# Fitting a minibinder to a surface of rings and positive charges

How can a small helical protein cover exposed aromatic rings while also satisfying the arginines around them? That is the problem posed by this site on a putative ATP-dependent zinc protease domain-containing protein from a Candidatus Saccharibacteria bacterium.

The target sequence: MNSNRLILGYTEKIKIKQIDGTKISAPLVWAKVDTGAFSGVVHAENITEVGDKLEFDLFGDESLHMSISGFKTRYVRNTHGGRKKRYLADMIFEINGQEHTTKIGLDDRNKMKFDVLLGRYFIHAEQALVDTQRNIENDVEWKEMGE

The starting binder, 94 residues long: SNYSEEEQEEILIRVLKVMGYDDNDDLMQFIVDTFRDYFRQNPESALRRVLRDLQRDFGDDGLLDLIREAAEEDPGLFTQEEIDYLADLIERAQ

Predicted starting complex, target first:
């Protein structure tokens, strides 16, 4: 008996349990496992800073509105000048009945096919293995995700 | 390039700080460790690969514009040579 490591396919069904210590009853969603990304990202909409809190609609779903306080801010540039903010938060995910914690982005990615991308930081921190045969039934949708 | 591994790493750390990473961030350290691993594999491509991967995390290619804006706001942050170097790497990563 030699393995209790997390095994991930190119896609995994996950449930977000907490964002920055705030609990949420979120639906089970498909995540893409993306070894080309550092942190990955969770799709959210209407992301707004209100005082020292970050408010947003998780997955763009108004019934999943959240307010958190432990986020970190990142920056990129937009075409209208000035800096465009990006956000990172600590999250707890449930995968196959087990909880996992990672630091991951929050951003509006409405063109992304999956609401969640899991990056190399998660895979490394969990010492996970990627099994290309796991959840292989999603192959057609994999061909469309990078477009 | 004319930059040593240590110099490239210092340039990368400054880019990450412009992007909002901080010194106590495990993710920042993971990115720096990834640069070191890429450098051991192929010194010529290491920093370019990390910059490409950073752009992938953020879903756009505005990183160079962010670097230029930061340099205008803080003229001592990057030399013009460093900006030209980063511009070349980022354009080649596309």
């Amino acid at each position: 008996m030699n393995s209790n490591r997390l095994i991930l396919g190119y896609t995994e069904k996950i449930k977000i349990k907490q964002i920055d210590g705030t609990k949420i009853s979120a639906p089970l969603v498909w995540a893409k496992v993306d070894t080309g990304a550092f942190s990955g990202v969770v799709h959210a909409e209407n992301i707004t800073e209100v005082g020292d809190k970050l408010e947003f609609d998780l997955f763009g779903d108004e019934s999943l509105h959240m307010s958190i306080s432990g986020f970190k801010t990142r920056y990129v540039r937009n075409t209208h000048g000035g800096r465009k903010k990006r956000y990172l938060a600590d999250m707890i995910f449930e995968i196959n009945g087990q909880e996992h914690t990672t630091k991951i982005g929050l951003d509006d990615r409405n063109k992304m096919k999956f609401d969640v991308l899991l990056g190399r930081y998660f895979i490394h921190a969990e010492q996970a293995l990627v099994d290309t045969q796991r959840n292989i039934e999603n192959d057609v949708e994999w061909k469309e995700m990078g477009e | 390039s004319n930059y040593s591994e240590e110099e490239q790493e210092e340039i990368l750390i400054r880019v990450l700080k412009v992007m909002g990473y901080d010194d106590n961030d495990d993710l920042m350290q993971f990115i720096v460790d990834t640069f070191r691993d890429y450098f051991r594999q192929n010194p010529e491509s290491a920093l370019r690969r990390v910059l490409r991967d950073l752009q992938r995390d953020f879903g756009d290619d505005g990183l160079l514009d962010l670097i230029r804006e930061a340099a205008e706001e803080d003229p001592g942050l990057f030399t013009q040579e460093e900006i030209d170097y980063l511009a070349d790497l980022i354009e080649r990563a596309q």

All structures and outcomes here come from computation, and no affinity has been measured. Every substitution is in the binder, and each mutant is compared with the parent sequence, meaning the best design so far.

## 1. Y38L and F58M

Binder Tyr38 hydrogen-bonds to target Arg120, while Phe58 lies against target Arg74, Val76 and Arg86. Do Y38L and F58M reduce affinity?

No, the prediction is about unchanged, and the parent sequence stays. Leu38 has no lasting contact, and Met58 packs against only target Val76, although its backbone bonds to Arg86 and Arg109. Neither ring seems essential, unless the two effects cancel.

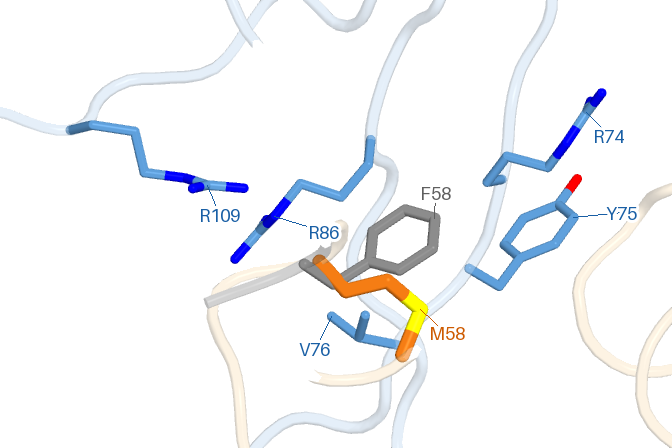
F58M near target Arg74, Val76 and Arg86, with the old side chain gray, the new one orange and target residues blue. The close-ups each come from a single predicted structure, whose polar contacts are dashed; the text counts only contacts that most of the models share.

## 2. M19Q

Met19, in the binder's first helix, makes a backbone-to-backbone hydrogen bond with target Tyr75. Is M19Q an upgrade or a downgrade?

A predicted upgrade, and this mutant becomes the parent sequence. Gln19 keeps the same bond, so its contacts do not explain the gain. Elsewhere, binder Asp25 forms a salt bridge with target Lys103 and Asp60 settles against target Val76.

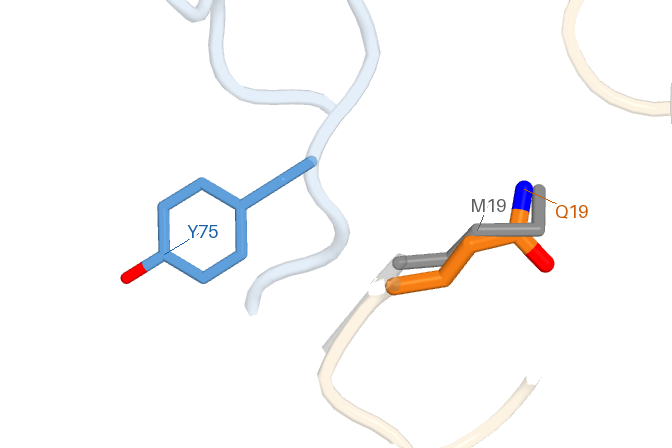
M19Q beside target Tyr75.

## 3. Y21S and T34S

The binder's loop residue Tyr21 rests on target Arg74, and Thr34, in helix 2, on target Phe38. Do Y21S and T34S hurt or help?

They hurt predicted binding badly, and no reliable bound arrangement emerges. Both serines offer less surface for packing, a plausible cause, though their effects cannot be separated.

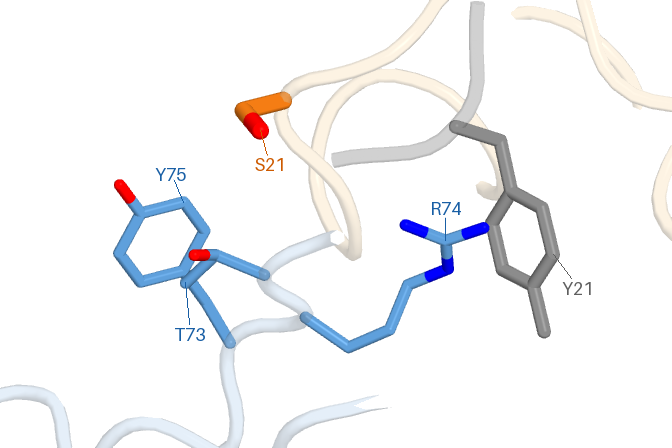
Y21S, overlaid on the parent's pose, near target Thr73, Arg74 and Tyr75.

## 4. D26E and F58L

Binder Asp26 touches target Tyr121, and Phe58, in helix 3, now meets target Arg74, Val76, Arg86 and Leu88. What should we expect from D26E with F58L?

Binding is expected to improve, and both substitutions are carried forward. Glu26 still touches target Tyr121, while Leu58 packs against Val76 and bonds through its backbone to Arg86. Glutamate's reach or leucine's compact shape may fit better, but neither is tested alone.

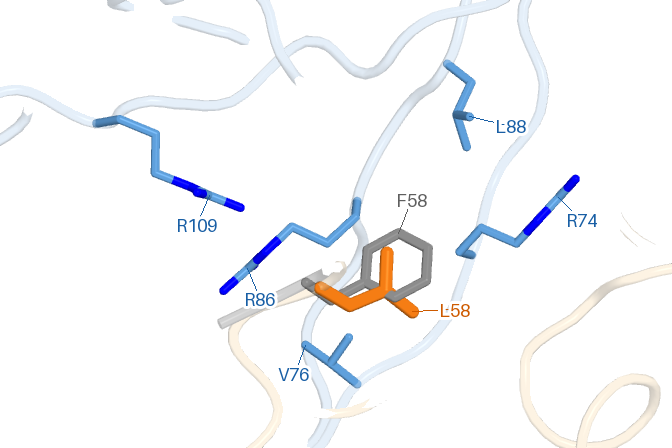
F58L among target Arg74, Val76, Arg86 and Leu88.

## 5. D25E and D65F

Binder Asp25 forms a salt bridge with target Arg74, and Asp65, in helix 4, grazes target Arg77. Do D25E and D65F lower affinity?

Yes, predicted affinity falls steeply, and the model cannot place the mutant with confidence. The longer acid may misalign a salt bridge, or the phenylalanine may suit an arginine neighbor less well than an acid does.

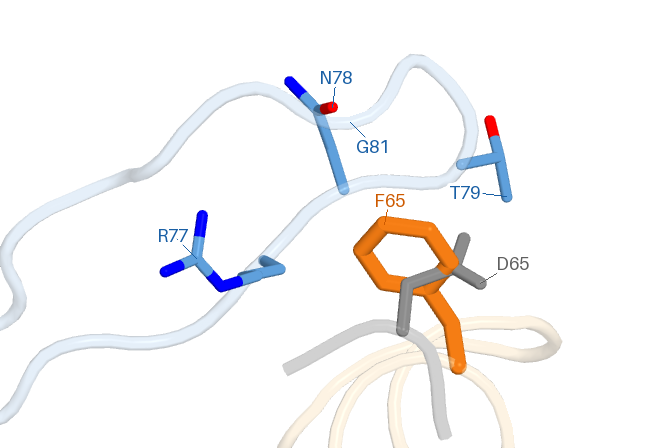
D65F near target Arg77, Asn78 and Thr79.

## 6. L27A and E69D

Binder Leu27 nestles against target Ser39 and Tyr121, while Glu69 pairs with target Arg77 and Arg83. Is the L27A, E69D mutant a step up or down?

A long step down in predicted binding. Ala27 hardly reaches target Tyr121, and Asp69 keeps only the bridge to Arg77. Both positions probably need the reach they have lost.

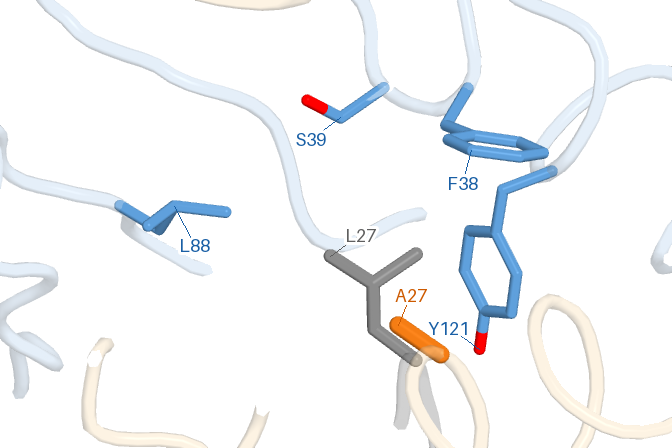
L27A near target Ser39 and Tyr121.

## 7. D22Y and L58D

Binder Asp22 brushes target Lys72, and Leu58 covers target Val76. Do D22Y and L58D help or hurt?

The model says they hurt greatly. Tyr22 finds no stable partner. Asp58 gains salt bridges to target Arg74 and Arg86 but leaves Val76, and binder Asp25 loses its own bridge to Arg74. New ion pairs may be poor compensation for lost nonpolar packing.

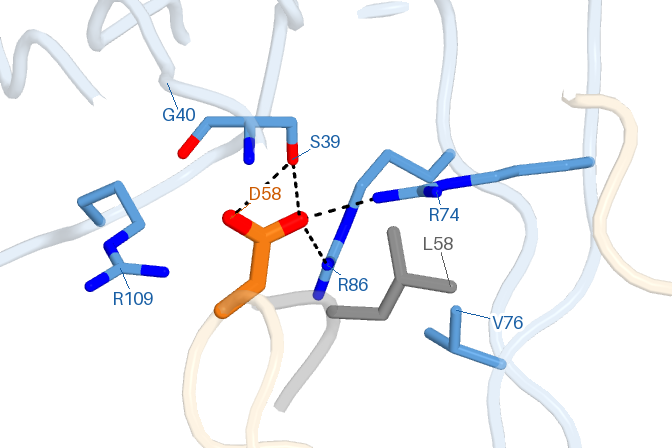
L58D among target Arg74, Val76 and Arg86.

## 8. Y21D and E26Y

Binder Tyr21 leans on target Arg74, and Glu26 on target Tyr121. What is the expected effect of Y21D with E26Y?

Much weaker binding is expected, with no trustworthy pose to inspect. Swapping a ring for an acid might cost packing at 21, and the reverse swap might crowd position 26.

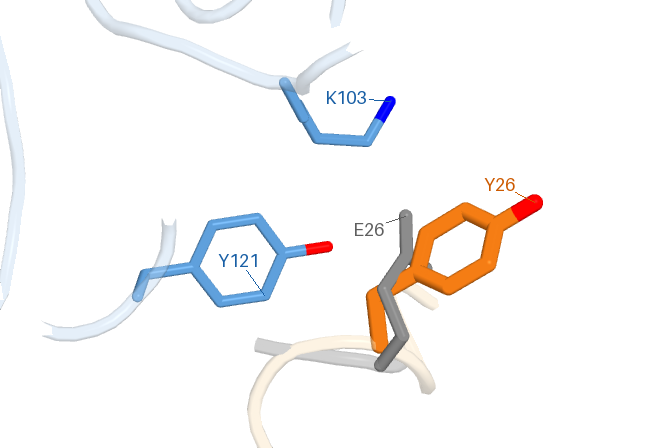
E26Y near target Lys103 and Tyr121.

## 9. G20W and E26W

Binder Gly20 skims target Thr73, Arg74 and Tyr75, while Glu26 meets target Tyr121. Do G20W and E26W weaken binding?

Yes, severely in the prediction, and the binder's placement becomes uncertain. Tryptophan may be too large at either position, and replacing glycine also restricts the loop's backbone.

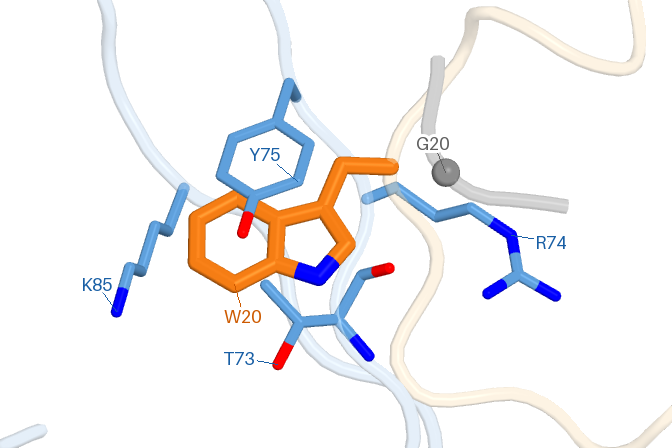
G20W, overlaid on the parent's pose, near target Thr73, Arg74 and Tyr75.

## 10. Y21D and D25E

Binder Tyr21 and Asp25 both engage target Arg74, by packing and by charge respectively. Is Y21D with D25E an upgrade or a downgrade?

A predicted downgrade. Asp21 only grazes target Arg74, Glu25 has no persistent contact, and binder Gln19 loses its backbone bond to target Tyr75. Negative charge alone seems insufficient here. The loss is milder than in mutants 5 and 8, hinting that D65F and E26Y add harm of their own.

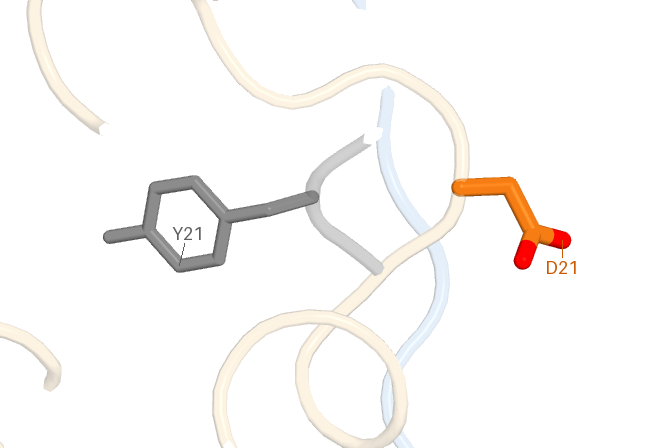
Y21D, with the parent binder overlaid on the mutant's pose and no target residue near enough to draw.

## 11. Y21R and L66M

Binder Tyr21 sits against target Arg74, and Leu66, in helix 4, against target Tyr75 and Arg77. Do Y21R and L66M hurt or help?

They hurt predicted binding heavily, leaving no dependable pose. Arg21 could repel target Arg74, although Met66 may share the blame. Serine, aspartate and arginine at 21 all accompany losses, which suggests that the ring matters.

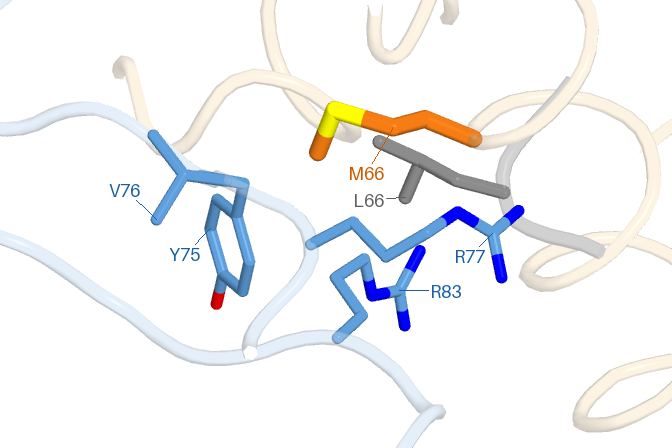
L66M near target Tyr75, Val76, Arg77 and Arg83.

## 12. G20M and D25N

Binder Gly20 lightly contacts the target strand around Arg74, the salt-bridge partner of binder Asp25. What should G20M and D25N do to binding?

They are expected to diminish it sharply. The binder shifts, bringing Met20 against target Phe38, Ser39, Lys103 and Tyr121. Asn25 holds no contact, and binder Phe30 leaves target Phe38 and Arg120. Added bulk, lost charge or both may dislodge the original fit.

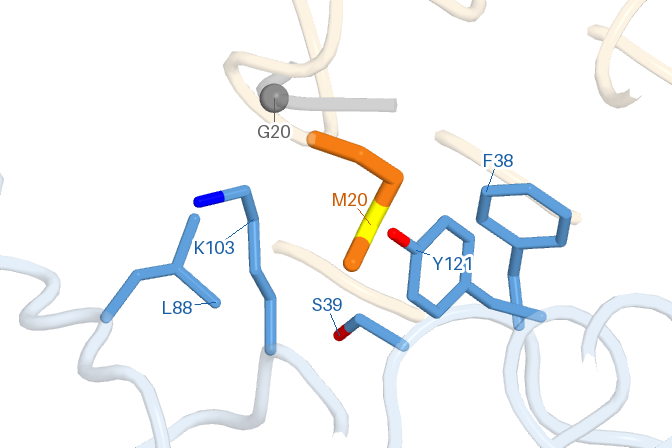
G20M near target Phe38, Ser39, Lys103 and Tyr121, with the parent binder overlaid on the mutant's pose.

## 13. G62D

Gly62, in the loop after the binder's third helix, bonds backbone to backbone with target Arg77. Does G62D reduce affinity?

Yes, the predicted drop is large. Asp62 scarcely touches that arginine despite its opposite charge, and binder Asp60 and Asp61 lose their bonds to the backbone of target Arg77 and Thr79. Glycine probably permits a loop shape that aligns these bonds.

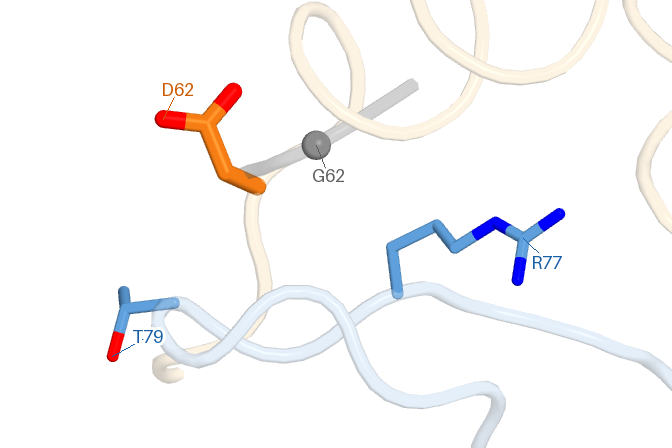
G62D beside target Arg77 and Thr79.

## 14. T34V and R56Y

Binder Thr34 contacts target Phe38, and Arg56, in helix 3, contacts target Gly36. Is the T34V, R56Y mutant a step up or down?

A step up in predicted binding, giving a new parent sequence. Val34 offers target Phe38 a methyl in place of a hydroxyl. Tyr56 spreads over target Asp34, Gly36 and Ala37 and hydrogen-bonds to Asp34. Either better-matched surface could account for the gain.

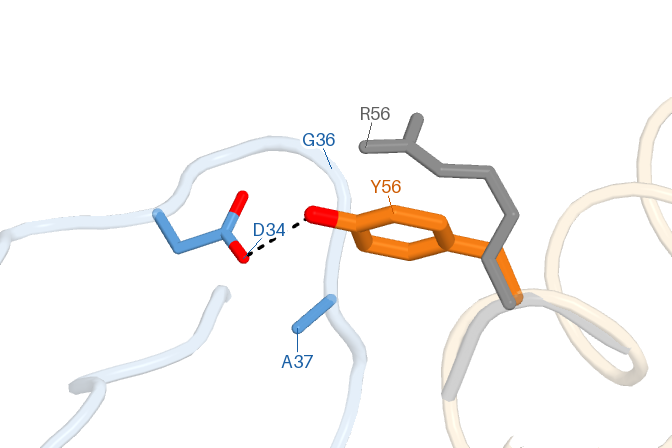
R56Y beside target Asp34, Gly36 and Ala37.

## 15. V50T and D65E

Binder Val50, in helix 3, is at the fringe of target Phe38, and Asp65 rests against target Arg77. Do V50T and D65E help or hurt?

Neither, by the prediction, so the parent sequence stays. Both new residues make only glancing contact with the same partners. Such conservative changes seem tolerable at the interface's edge.

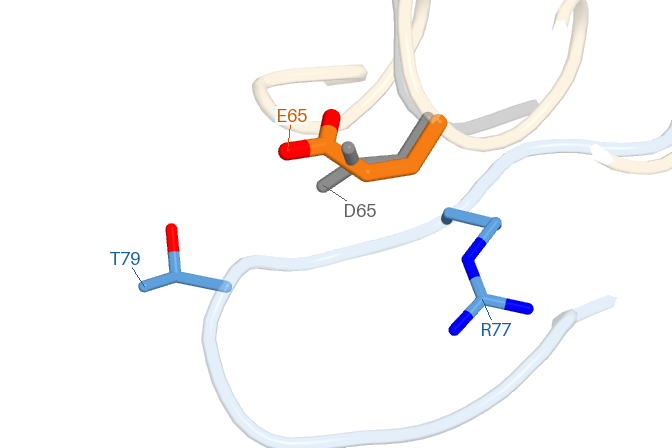
D65E near target Arg77 and Thr79.

## 16. A87G

Ala87, in the binder's fifth helix, has no regular contact with the target. What effect should we expect from A87G?

Essentially none on predicted binding, and it is not kept. Gly87 is likewise out of contact, which probably explains the tie, although binder Glu73 loses its salt bridge to target Arg83.

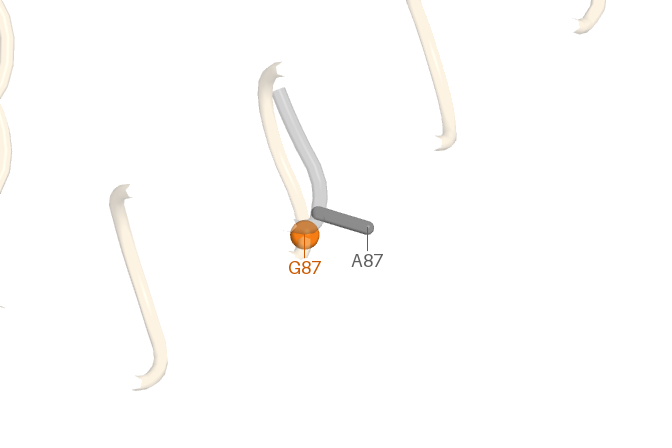
A87G, with no target residue close enough to show.

## 17. V50T

Binder Val50 just reaches target Phe38. Does V50T alone lower affinity?

No, predicted affinity stays about level, and the parent sequence is retained. Thr50, similar in shape, makes the same faint contact. This suggests that the tie in mutant 15 hides no large opposing effects.

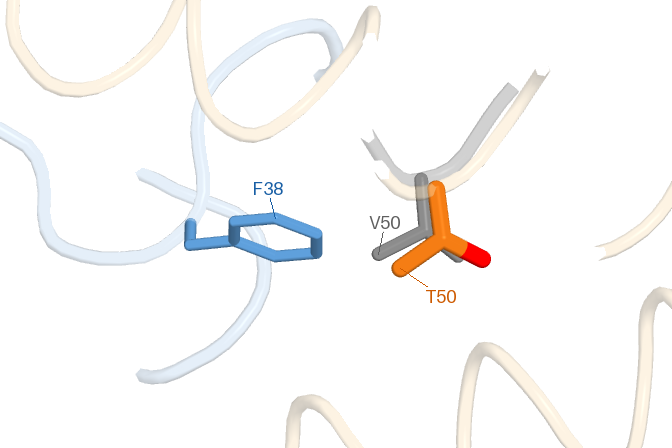
V50T beside target Phe38.

## 18. L27I and G62T

Binder Leu27 fits against target Ser39 and Tyr121, and Gly62 shares a backbone bond with target Arg77. Is L27I with G62T an upgrade or a downgrade?

A downgrade in the model. Ile27 keeps target Tyr121 but trades Ser39 for Lys103. Thr62 bonds to the backbone of target Arg77, yet binder Asp60 loses its hold on Val76 and Arg77. As with G62D, the loop may be distorted, though Ile27 could contribute.

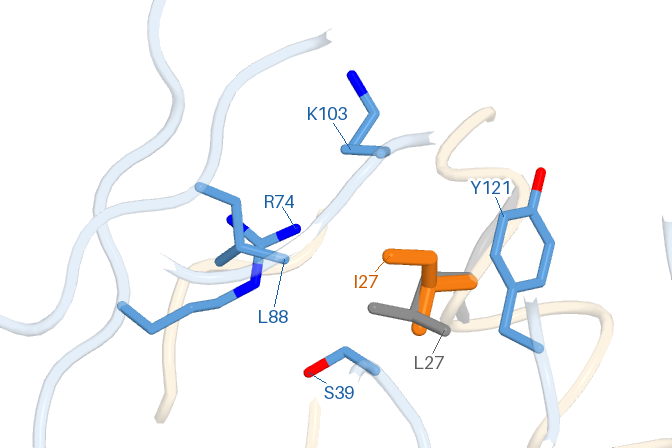
L27I near target Ser39, Lys103 and Tyr121.

## What this target wants

The best design is mutant 14, which carries M19Q, D26E, T34V, R56Y and F58L. It is predicted to bind far better than the start, with a confidently modelled interface.

Its sequence: SNYSEEEQEEILIRVLKVQGYDDNDELMQFIVDVFRDYFRQNPESALRRVLRDLQYDLGDDGLLDLIREAAEEDPGLFTQEEIDYLADLIERAQ

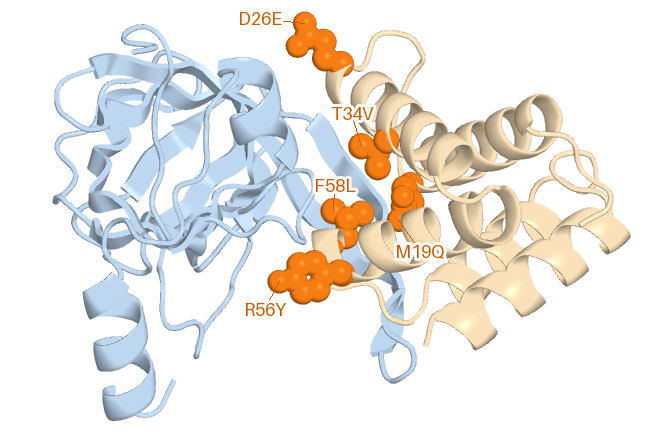
The final complex, with the target pale blue, the binder pale orange and the changed side chains as orange spheres.

The predictions favor a nonpolar center, with binder Phe30, Ile31, Val34 and Leu54 around target Phe38, Leu27 against target Tyr121, and Leu58 and Leu66 on target Val76. They also favor tyrosines at binder positions 21 and 56, lying against target Arg74 and the Asp34 loop respectively.

Around that center, they favor acids of suitable length. Binder Asp25 pairs with target Arg74, Asp53 with Arg120, and Glu69 with Arg77 and Arg83. Binder Glu26 hydrogen-bonds to target Tyr121, and Asp57 to the backbone of target Phe38 and Ser39. Glycines at binder positions 20 and 62 appear to let the loops hug the target's strand.

The predictions argue against replacing Gly62 and, less firmly because those substitutions come in pairs, against bulk at binder position 20, rings at 26 or 65, shorter side chains at 27 or 69, and charge at 21 or 58. Even on this arginine-rich surface, they favor an acid only where it preserves the packing and backbone bonds around it.